Substitutions in a minibinder against the exodeoxyribonuclease 7 small subunit

The target, a bacterial exodeoxyribonuclease 7 small subunit, has a single tyrosine, which lies at the binding site among helical, largely nonpolar residues bordered by glutamates. The binder is an 86-residue miniprotein. All structures here are predicted, and effects on binding are computed from the modelled interfaces rather than measured.

Target sequence: MERMPQTFEEAVSRLEEIVRLLESGELPLDETVRLYEEGQKLLAFCQQKLADAERRIKIVTINDGGELQVREFEGDLP

Starting binder: PSQEQREKRIKQILLVILSYQLVLLYARGIKLIKMLIRVLEKKNDPRSRELVKILRDQEEESEDAKNETYDSMMETIEEMEEEARQ

Predicted complex (target, then binder):
């Protein structure tokens, strides 16, 4: 098993490859379980990335030059 | 439009994009579950049948989460359309 991917797109690309491998059909049970487990880890990674992005979106502002900025959170972290 | 309105619109667009990506992720996860279930059903021993029951529950939970995410996304889109008419 290779290292965890660094980006959302890398993780999605590998996840799609896993789906294709499983769809090919005649894998042994051990290989099927291994690929399933890797796929679940990739899904969790991707879901965490989306959650992080969502949190950052909620505090985005636009400055006087029209640029997007992340506003510092005024309260304690949850 | 005001600065505040532009910020709101940008956030809405970005949240819709993220929700769409999450719907796609759920769909991929559901496919993984279905593929594993298929293999276990061919094996059909008592342990495999127990695992299939667990996986079918997980499949249903993922379908529900996907549908809820999709519905929430559509609500945001409808809000954006309503605001654009004002």
């Amino acid at each position: 098993m290779e290292r965890m991917p660094q980006t959302f797109e890398e993780a999605v690309s590998r996840l799609e490859e896993i789906v294709r491998l499983l769809e090919s059909g005649e894998l042994p049970l051990d290989e099927t379980v291994r690929l399933y487990e890797e796929g679940q880890k990739l899904l969790a990674f991707c879901q965490q990335k989306l959650a992080d992005a969502e949190r950052r979106i909620k505090i985005v502002t636009i400055n006087d030059g029209g640029e997007l900025q992340v506003r510092e959170f005024e309260g304690d972290l949850p | 439009p005001s600065q505040e309105q532009r910020e709101k619109r940008i956030k809405q667009i970005l949240l819709v994009i993220l929700s769409y990506q999450l719907v796609l992720l759920y769909a991929r996860g559901i496919k993984l579950i279905k593929m594993l279930i298929r293999v276990l059903e061919k094996k059909n021993d008592p342990r495999s049948r127990e695992l299939v029951k667990i996986l079918r529950d997980q499949e249903e939970e993922s379908e529900d989460a996907k549908n809820e995410t999709y519905d929430s996304m559509m609500e945001t889109i409808e809000e954006m359309e309503e605001e654009a008419r004002q």

The binder's first helix runs from target I62, past target I57 and L50, to the tyrosine, target Y36, and on to target L29. Each variant is made from and compared with the reference, the best design so far, which is initially the starting binder. Substitution positions always refer to the binder.

Variant 1. Consider L to K at position 14 and Y to T at position 26, where the leucine packs on target I57 and the tyrosine grazes target Q47. The pair is predicted to worsen binding greatly. The binder adopts a different pose, with its K14 against target V33 and Y36 and its T26 making no steady contact. A charge may suit the nonpolar I57 surface poorly, though the two effects cannot be separated.

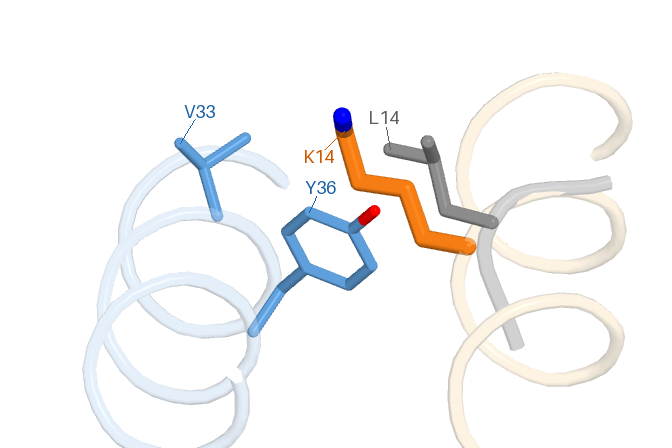
L to K at position 14 near target V33 and Y36, with the old binder laid onto the new pose and, as in all close-ups, the old side chain gray, the new one orange and target residues blue. These views use one predicted model apiece and draw its polar contacts as dashes; the text follows the consensus of the predictions, so the two can differ.

Variant 2. Two changes are made: L to E at position 25 and L to P at position 36. The first leucine lies against target L43, C46, Q47 and L50, the second against target Y36. The predicted outcome is a steep decline. No reliable pose emerges, plausibly because glutamate puts a charge into a nonpolar patch while proline disrupts the helix.

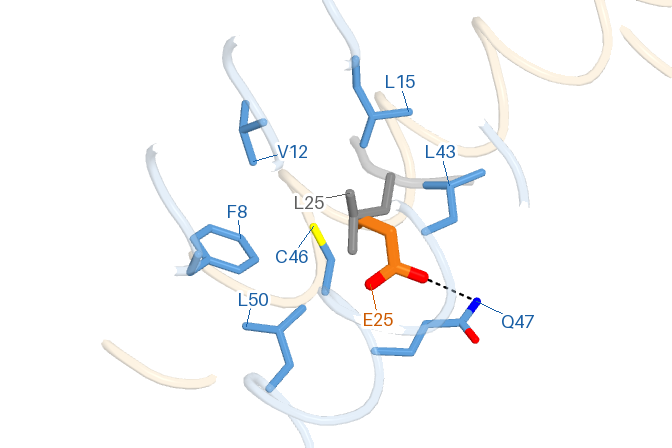
L to E at position 25, with target F8, L43, C46, Q47 and L50.

Variant 3. With L to F at position 14 and Q to W at position 21, replacing residues that touch target I57 and L50 respectively, modelled binding comes out far weaker than for the reference. The pose changes, placing binder F14 on target V33 and Y36, and binder W21 on target L43. The rings may be too bulky for the original arrangement.

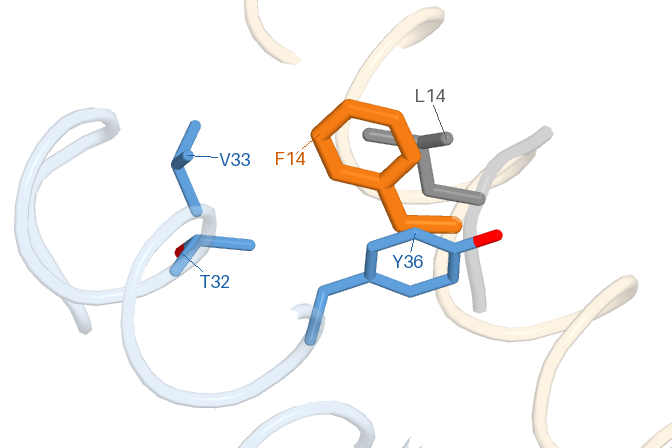
L to F at position 14 near target T32, V33 and Y36, with the old binder laid onto the new pose.

Variant 4. Consider L to I at position 18, which packs on target A53, E54 and I57, and L to R at position 22, which packs on target L50. Together they are predicted to improve binding. Binder I18 keeps the old contacts and adds target L50. Binder R22 still rests on L50, but also hydrogen bonds to target Q47 and forms a salt bridge with target E54. Arginine probably suits this border because its aliphatic stem covers the leucine while its charged tip reaches polar neighbours. Both substitutions are carried forward in the new reference.

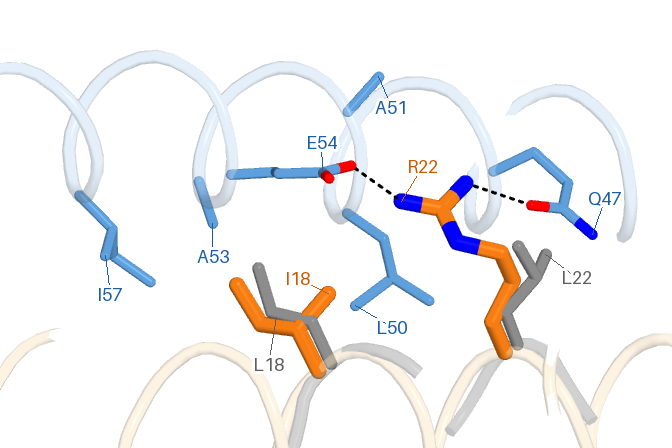
L to I at position 18 and L to R at position 22, with target Q47, L50, A53, E54 and I57.

Variant 5. The binder receives Q to E at position 3 and L to A at position 55, in its second helix. The glutamine hydrogen bonds to the backbone of target I62, and the leucine brushes target Y36. The computed outcome is a large decline. Neither new residue holds a contact, and binder E7 loses its hydrogen bond to target I62 and binder I10 its packing there. Unlike glutamine, glutamate has no side-chain donor for a backbone carbonyl, which may contribute.

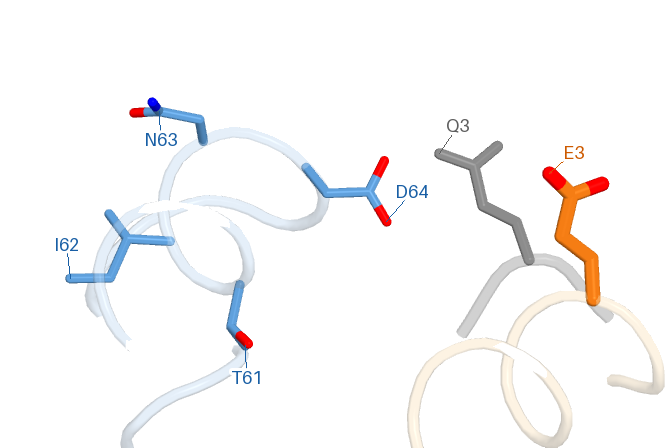
Q to E at position 3, with target T61, I62, N63 and D64.

Variant 6. In the reference, binder L25 contacts target F8, L43, C46, Q47 and L50, and binder M35 contacts target L22 and E23. With L to A at position 25 and M to T at position 35, predicted binding comes out weaker. Threonine keeps the methionine's partners, but alanine scarcely reaches the leucine's. The vacated space is the likelier cause, and gains elsewhere, including a hydrogen bond from binder Q58 to target Y36, do not compensate.

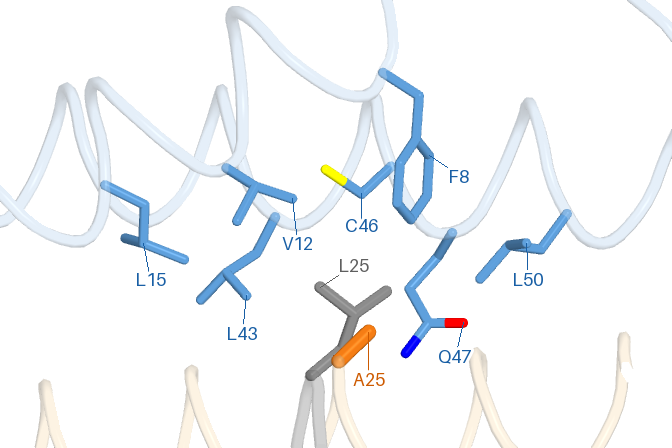
L to A at position 25, with target F8, L43, C46, Q47 and L50.

Variant 7. Consider L to F at position 15, which lies on target E54 and I57, and Y to F at position 26, which skims target Q47. The pair is expected to worsen binding. Position 26 remains marginal, while binder F15 has no steady contact and binder E7 and I10 let go of target I62. The ring seems unable to reproduce the leucine's packing.

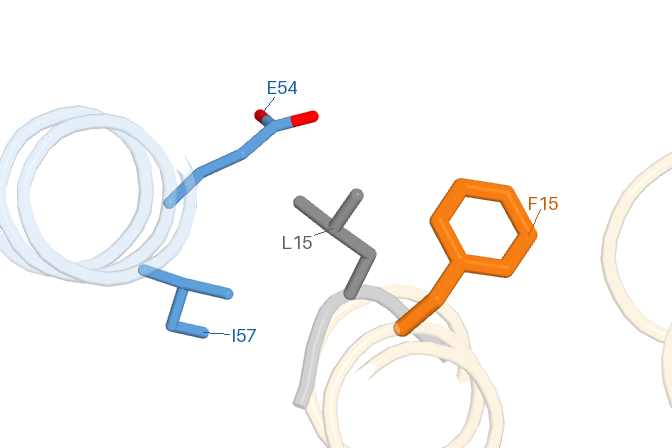
L to F at position 15, with target E54 and I57.

Variant 8. Two substitutions are made: R to P at position 22 and L to S at position 25. The arginine engages target Q47, L50 and E54, and the leucine fills the patch around target L43 and C46. The predicted outcome is a severe decline. The complex cannot be placed with confidence. Proline probably distorts the helix as well as removing the salt bridge, and serine is small and polar for this patch.

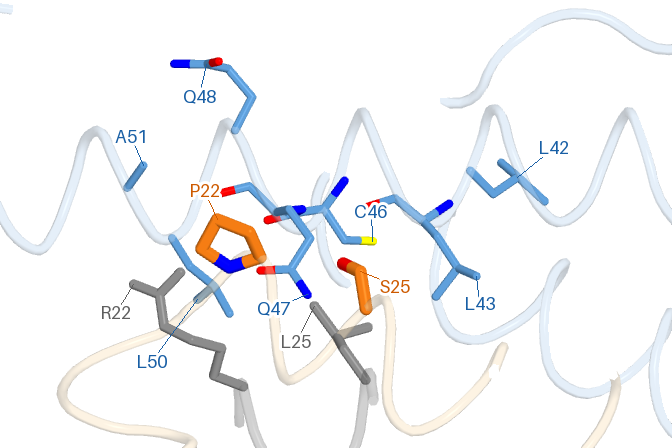
R to P at position 22 and L to S at position 25, laid onto the reference pose near target L43, C46, Q47 and L50.

Variant 9. Binder Q3 hydrogen bonds to target I62, and binder R22 to target Q47 alongside its salt bridge to target E54. With Q to W at position 3 and R to M at position 22, modelled binding comes out much weaker. Tryptophan finds no stable partner, methionine retains only the packing on target L50, and backbone hydrogen bonds to target V60 and I62 disappear. Lost polar contacts at either position could be responsible.

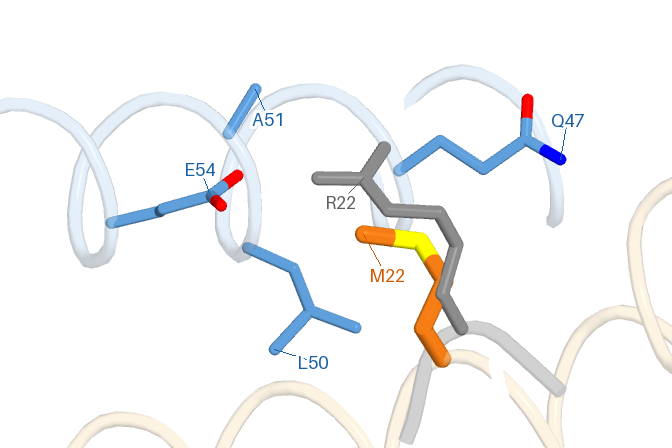
R to M at position 22, with target Q47, L50, A51 and E54.

Variant 10. Consider L to Q at position 14, which rests on target I57, and L to K at position 32, which rests on target Y36 and G39. These are predicted to weaken binding sharply. The model settles on no dependable pose. Both put polar groups against mostly nonpolar surface, and burying the lysine's charge is likely to be costly.

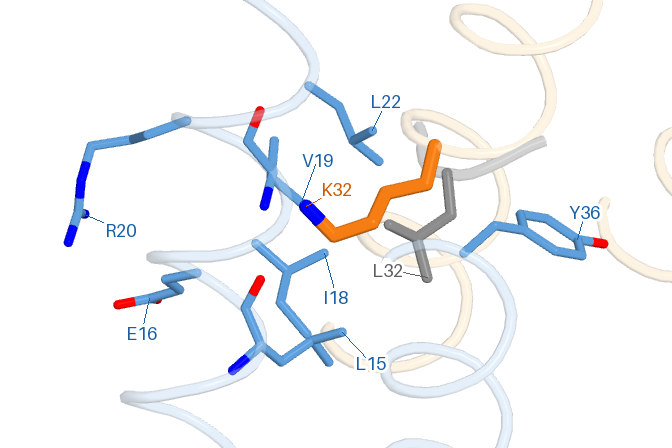
L to K at position 32, laid onto the reference pose near target L15, V19, L22 and Y36.

Variant 11. The binder takes E to N at position 7 and I to H at position 18. The glutamate touches target T61 and hydrogen bonds to target I62, while the isoleucine covers target L50, A53, E54 and I57. The computed outcome is a large decline. Asparagine keeps only packing on I62. Histidine hydrogen bonds to the L50 backbone but loses A53, so a polar ring may be a poor exchange for close aliphatic packing.

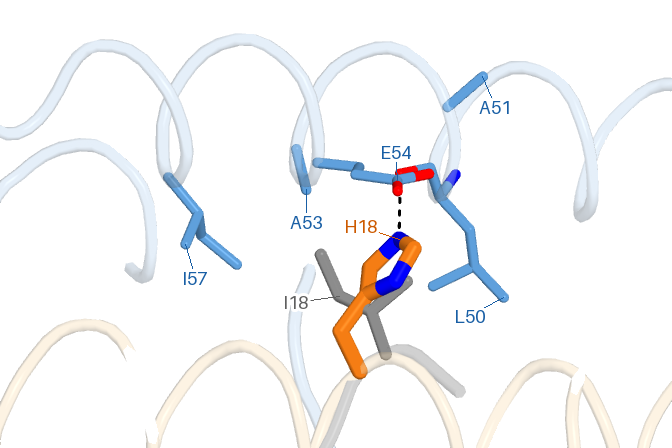
I to H at position 18, with target L50, A53, E54 and I57.

Variant 12. Binder Q21 packs on target F8 and L50, and binder L55 only just reaches target Y36. With Q to M at position 21 and L to E at position 55, predicted binding comes out far weaker. Methionine keeps both partners and glutamate gains a hydrogen bond to Y36, so the local contacts do not explain the result. Farther away, binder E7 and I10 detach from target I62.

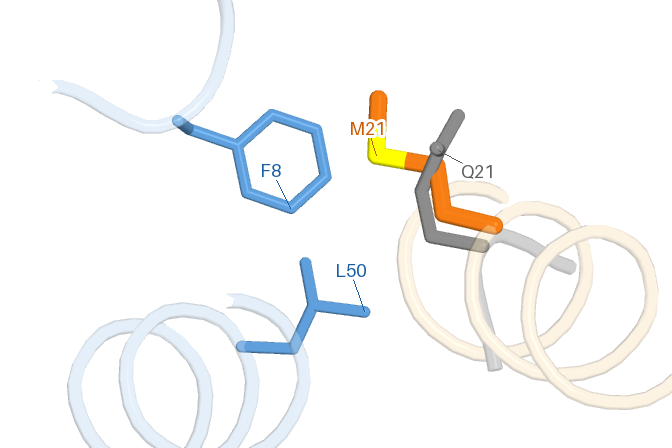
Q to M at position 21, with target F8 and L50.

Variant 13. Consider G to L at position 29 and L to A at position 55, whose original residues lightly touch target L43 and Y36 respectively. The pair is expected to worsen binding greatly. The new leucine packs on target L43 and the alanine makes no steady contact, while binder L25 loses target L50. Added bulk at position 29 may push the helices apart, although the alanine also appears in the much weaker variant 5.

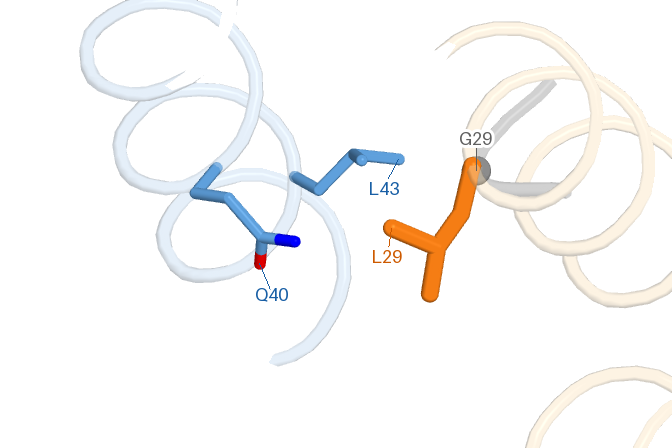
G to L at position 29, with target Q40 and L43.

Variant 14. Two changes are made: I to W at position 10, which contacts target I62 and L68, and Q to L at position 21, which contacts target F8 and L50. The predicted outcome is a decline. Tryptophan holds no contact, and leucine keeps only L50. Binder E7 also leaves target I62 and sits near target D64, where like charges may repel.

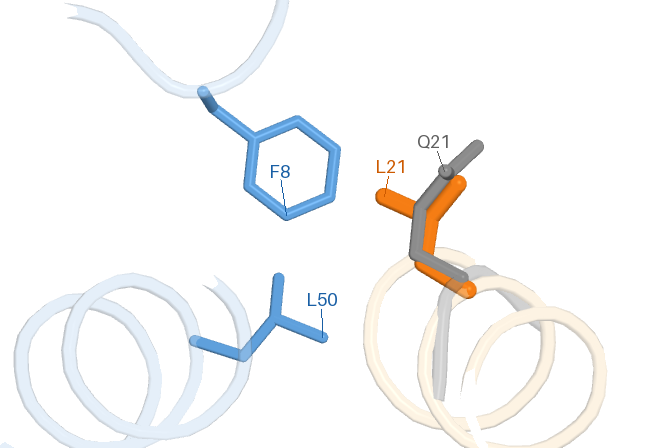
Q to L at position 21, with target F8 and L50.

Variant 15. Binder L32 packs on target Y36 and G39, and binder M35 on target L22 and E23. With L to M at position 32 and M to A at position 35, modelled binding comes out stronger than for the reference. Binder M32 keeps the leucine's partners and extends to target L15, V19, L22 and L43, while binder A35 retains target L22. The flexible methionine probably fits deeper between the target's helices, perhaps helped by the smaller neighbour. Binder E7 and I10 lose target I62 here too, so that loss alone need not cause a decline. Both substitutions are carried forward in the new reference.

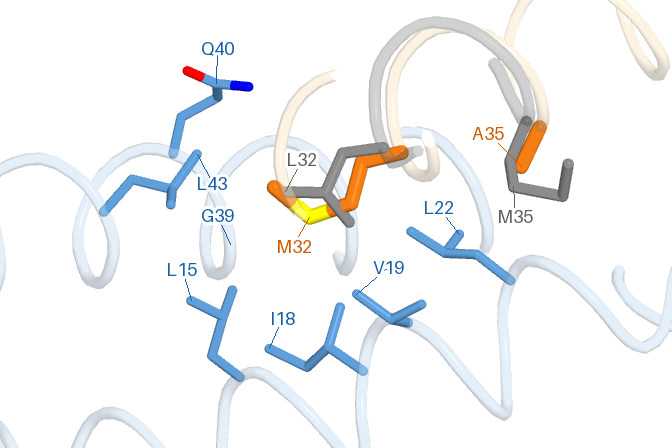
L to M at position 32 and M to A at position 35, with target L15, V19, L22, G39 and L43.

Variant 16. Consider E to A at position 4, which grazes target G65, and I to K at position 33, which packs on target Y36. These are predicted to leave binding essentially unchanged. Alanine makes no steady contact, and lysine keeps the packing while adding a hydrogen bond to Y36. Its charged end may remain solvated, making the bond worth little. Neither substitution is kept.

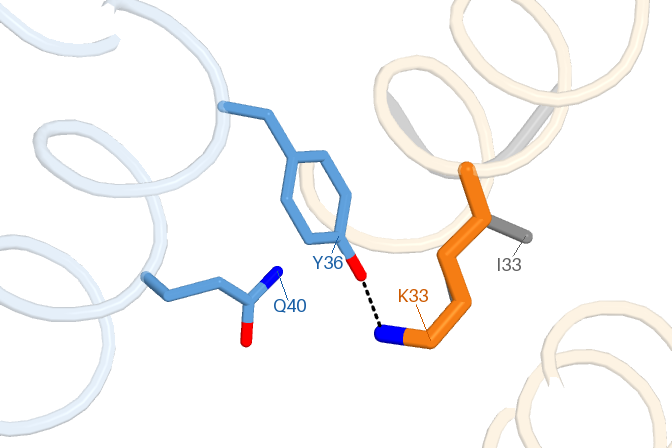
I to K at position 33, with target Y36 and Q40.

Variant 17. The binder receives K to R at position 31, which lies on target V19 and E23, and P to A at position 46, which has no stable target contact. The computed outcome is little or no change. Arginine keeps both partners and forms a salt bridge with E23, and position 46 stays clear of the target. Binder V39 loses target L29 and T32, and binder R28 loses target V19, possibly offsetting the gain. The reference stands.

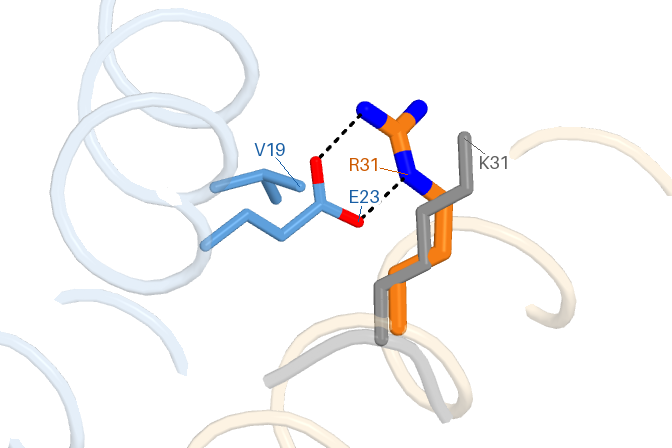
K to R at position 31, with target V19 and E23.

Variant 18. Binder K11 packs on target I57, and binder Y26 brushes target Q47. With K to E at position 11 and Y to M at position 26, predicted binding comes out about equal to the reference. Glutamate only skims target I57 and K58, and methionine has no steady partner. Binder I18 regains target I57, while binder M32 loses target L43. Both substituted positions appear peripheral, and neither change is retained.

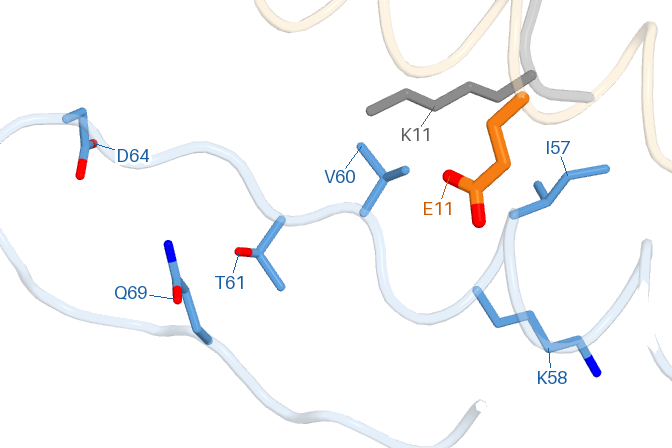
K to E at position 11, with target I57, K58, V60 and T61.

Variant 19. Consider E to D at position 4, which barely reaches target G65, and M to N at position 32, which sits among target L15, V19, L22, Y36, G39 and L43. The pair is predicted to worsen binding greatly. The pose shifts, leaving the aspartate without steady contact and the asparagine on target E54 and I57, hydrogen bonded to the backbone of target L50. Since position 4 tolerates alanine in variant 16, the likelier cause is a short polar side chain that cannot fill the nonpolar pocket.

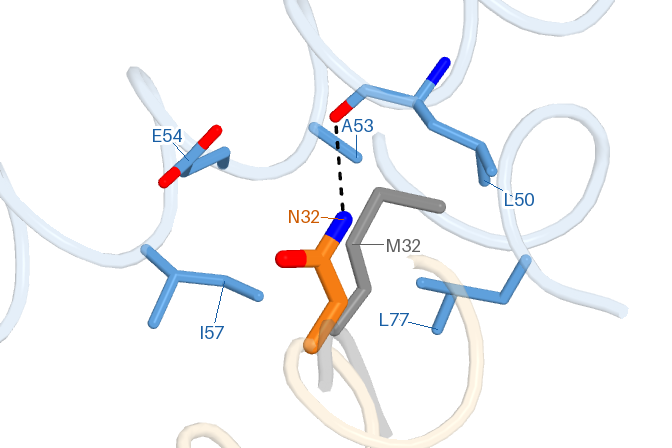
M to N at position 32 near target L50, A53, E54 and I57, with the old binder laid onto the new pose.

The best design overall is variant 15, which carries L to I at position 18, L to R at position 22, L to M at position 32 and M to A at position 35. Its interface is modelled with confidence, and its predicted binding is far better than that of the starting binder.

Final binder: PSQEQREKRIKQILLVIISYQRVLLYARGIKMIKALIRVLEKKNDPRSRELVKILRDQEEESEDAKNETYDSMMETIEEMEEEARQ

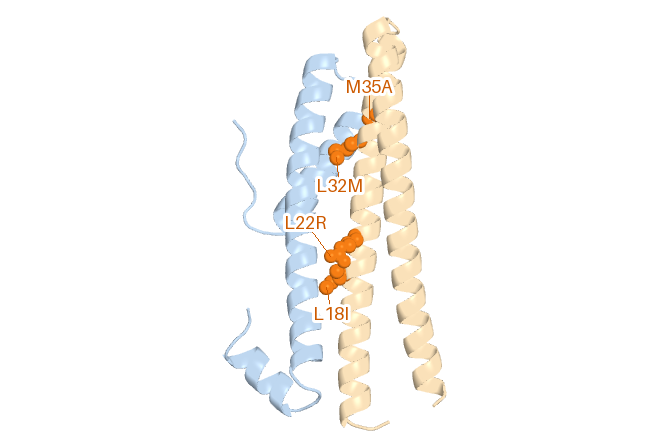
The whole final complex, with the target pale blue, the binder pale orange and the side chains that differ from the start shown as orange spheres.

Because every variant pairs two substitutions, individual preferences are inferences. The predictions favor one long helix with an aliphatic contact face. At binder position 32 they favor methionine, accompanied by alanine at 35, reaching into the pocket between target V19, L22, Y36 and L43. They also favor leucine at 25 against target L43 and C46, isoleucine at 18 against target L50 and A53, and leucines at 14 and 15 against target I57. Binder L36 covers target Y36, and no replacement tried improves on binder Q21 or G29.

Along the border, the predictions favor long basic side chains that pack with their stems and meet glutamates with their tips, as binder R22 does with target E54 and binder R28 with target E16. Binder positions 4, 11, 26, 31, 33 and 46 appear more tolerant, and an extra polar contact at 31 or 33 brings no net predicted gain. The models argue against proline within the contact helix, polar or charged residues at 14, 18, 25 and 32, a small side chain at 25, and aromatic bulk at 10, 14, 15 and 21.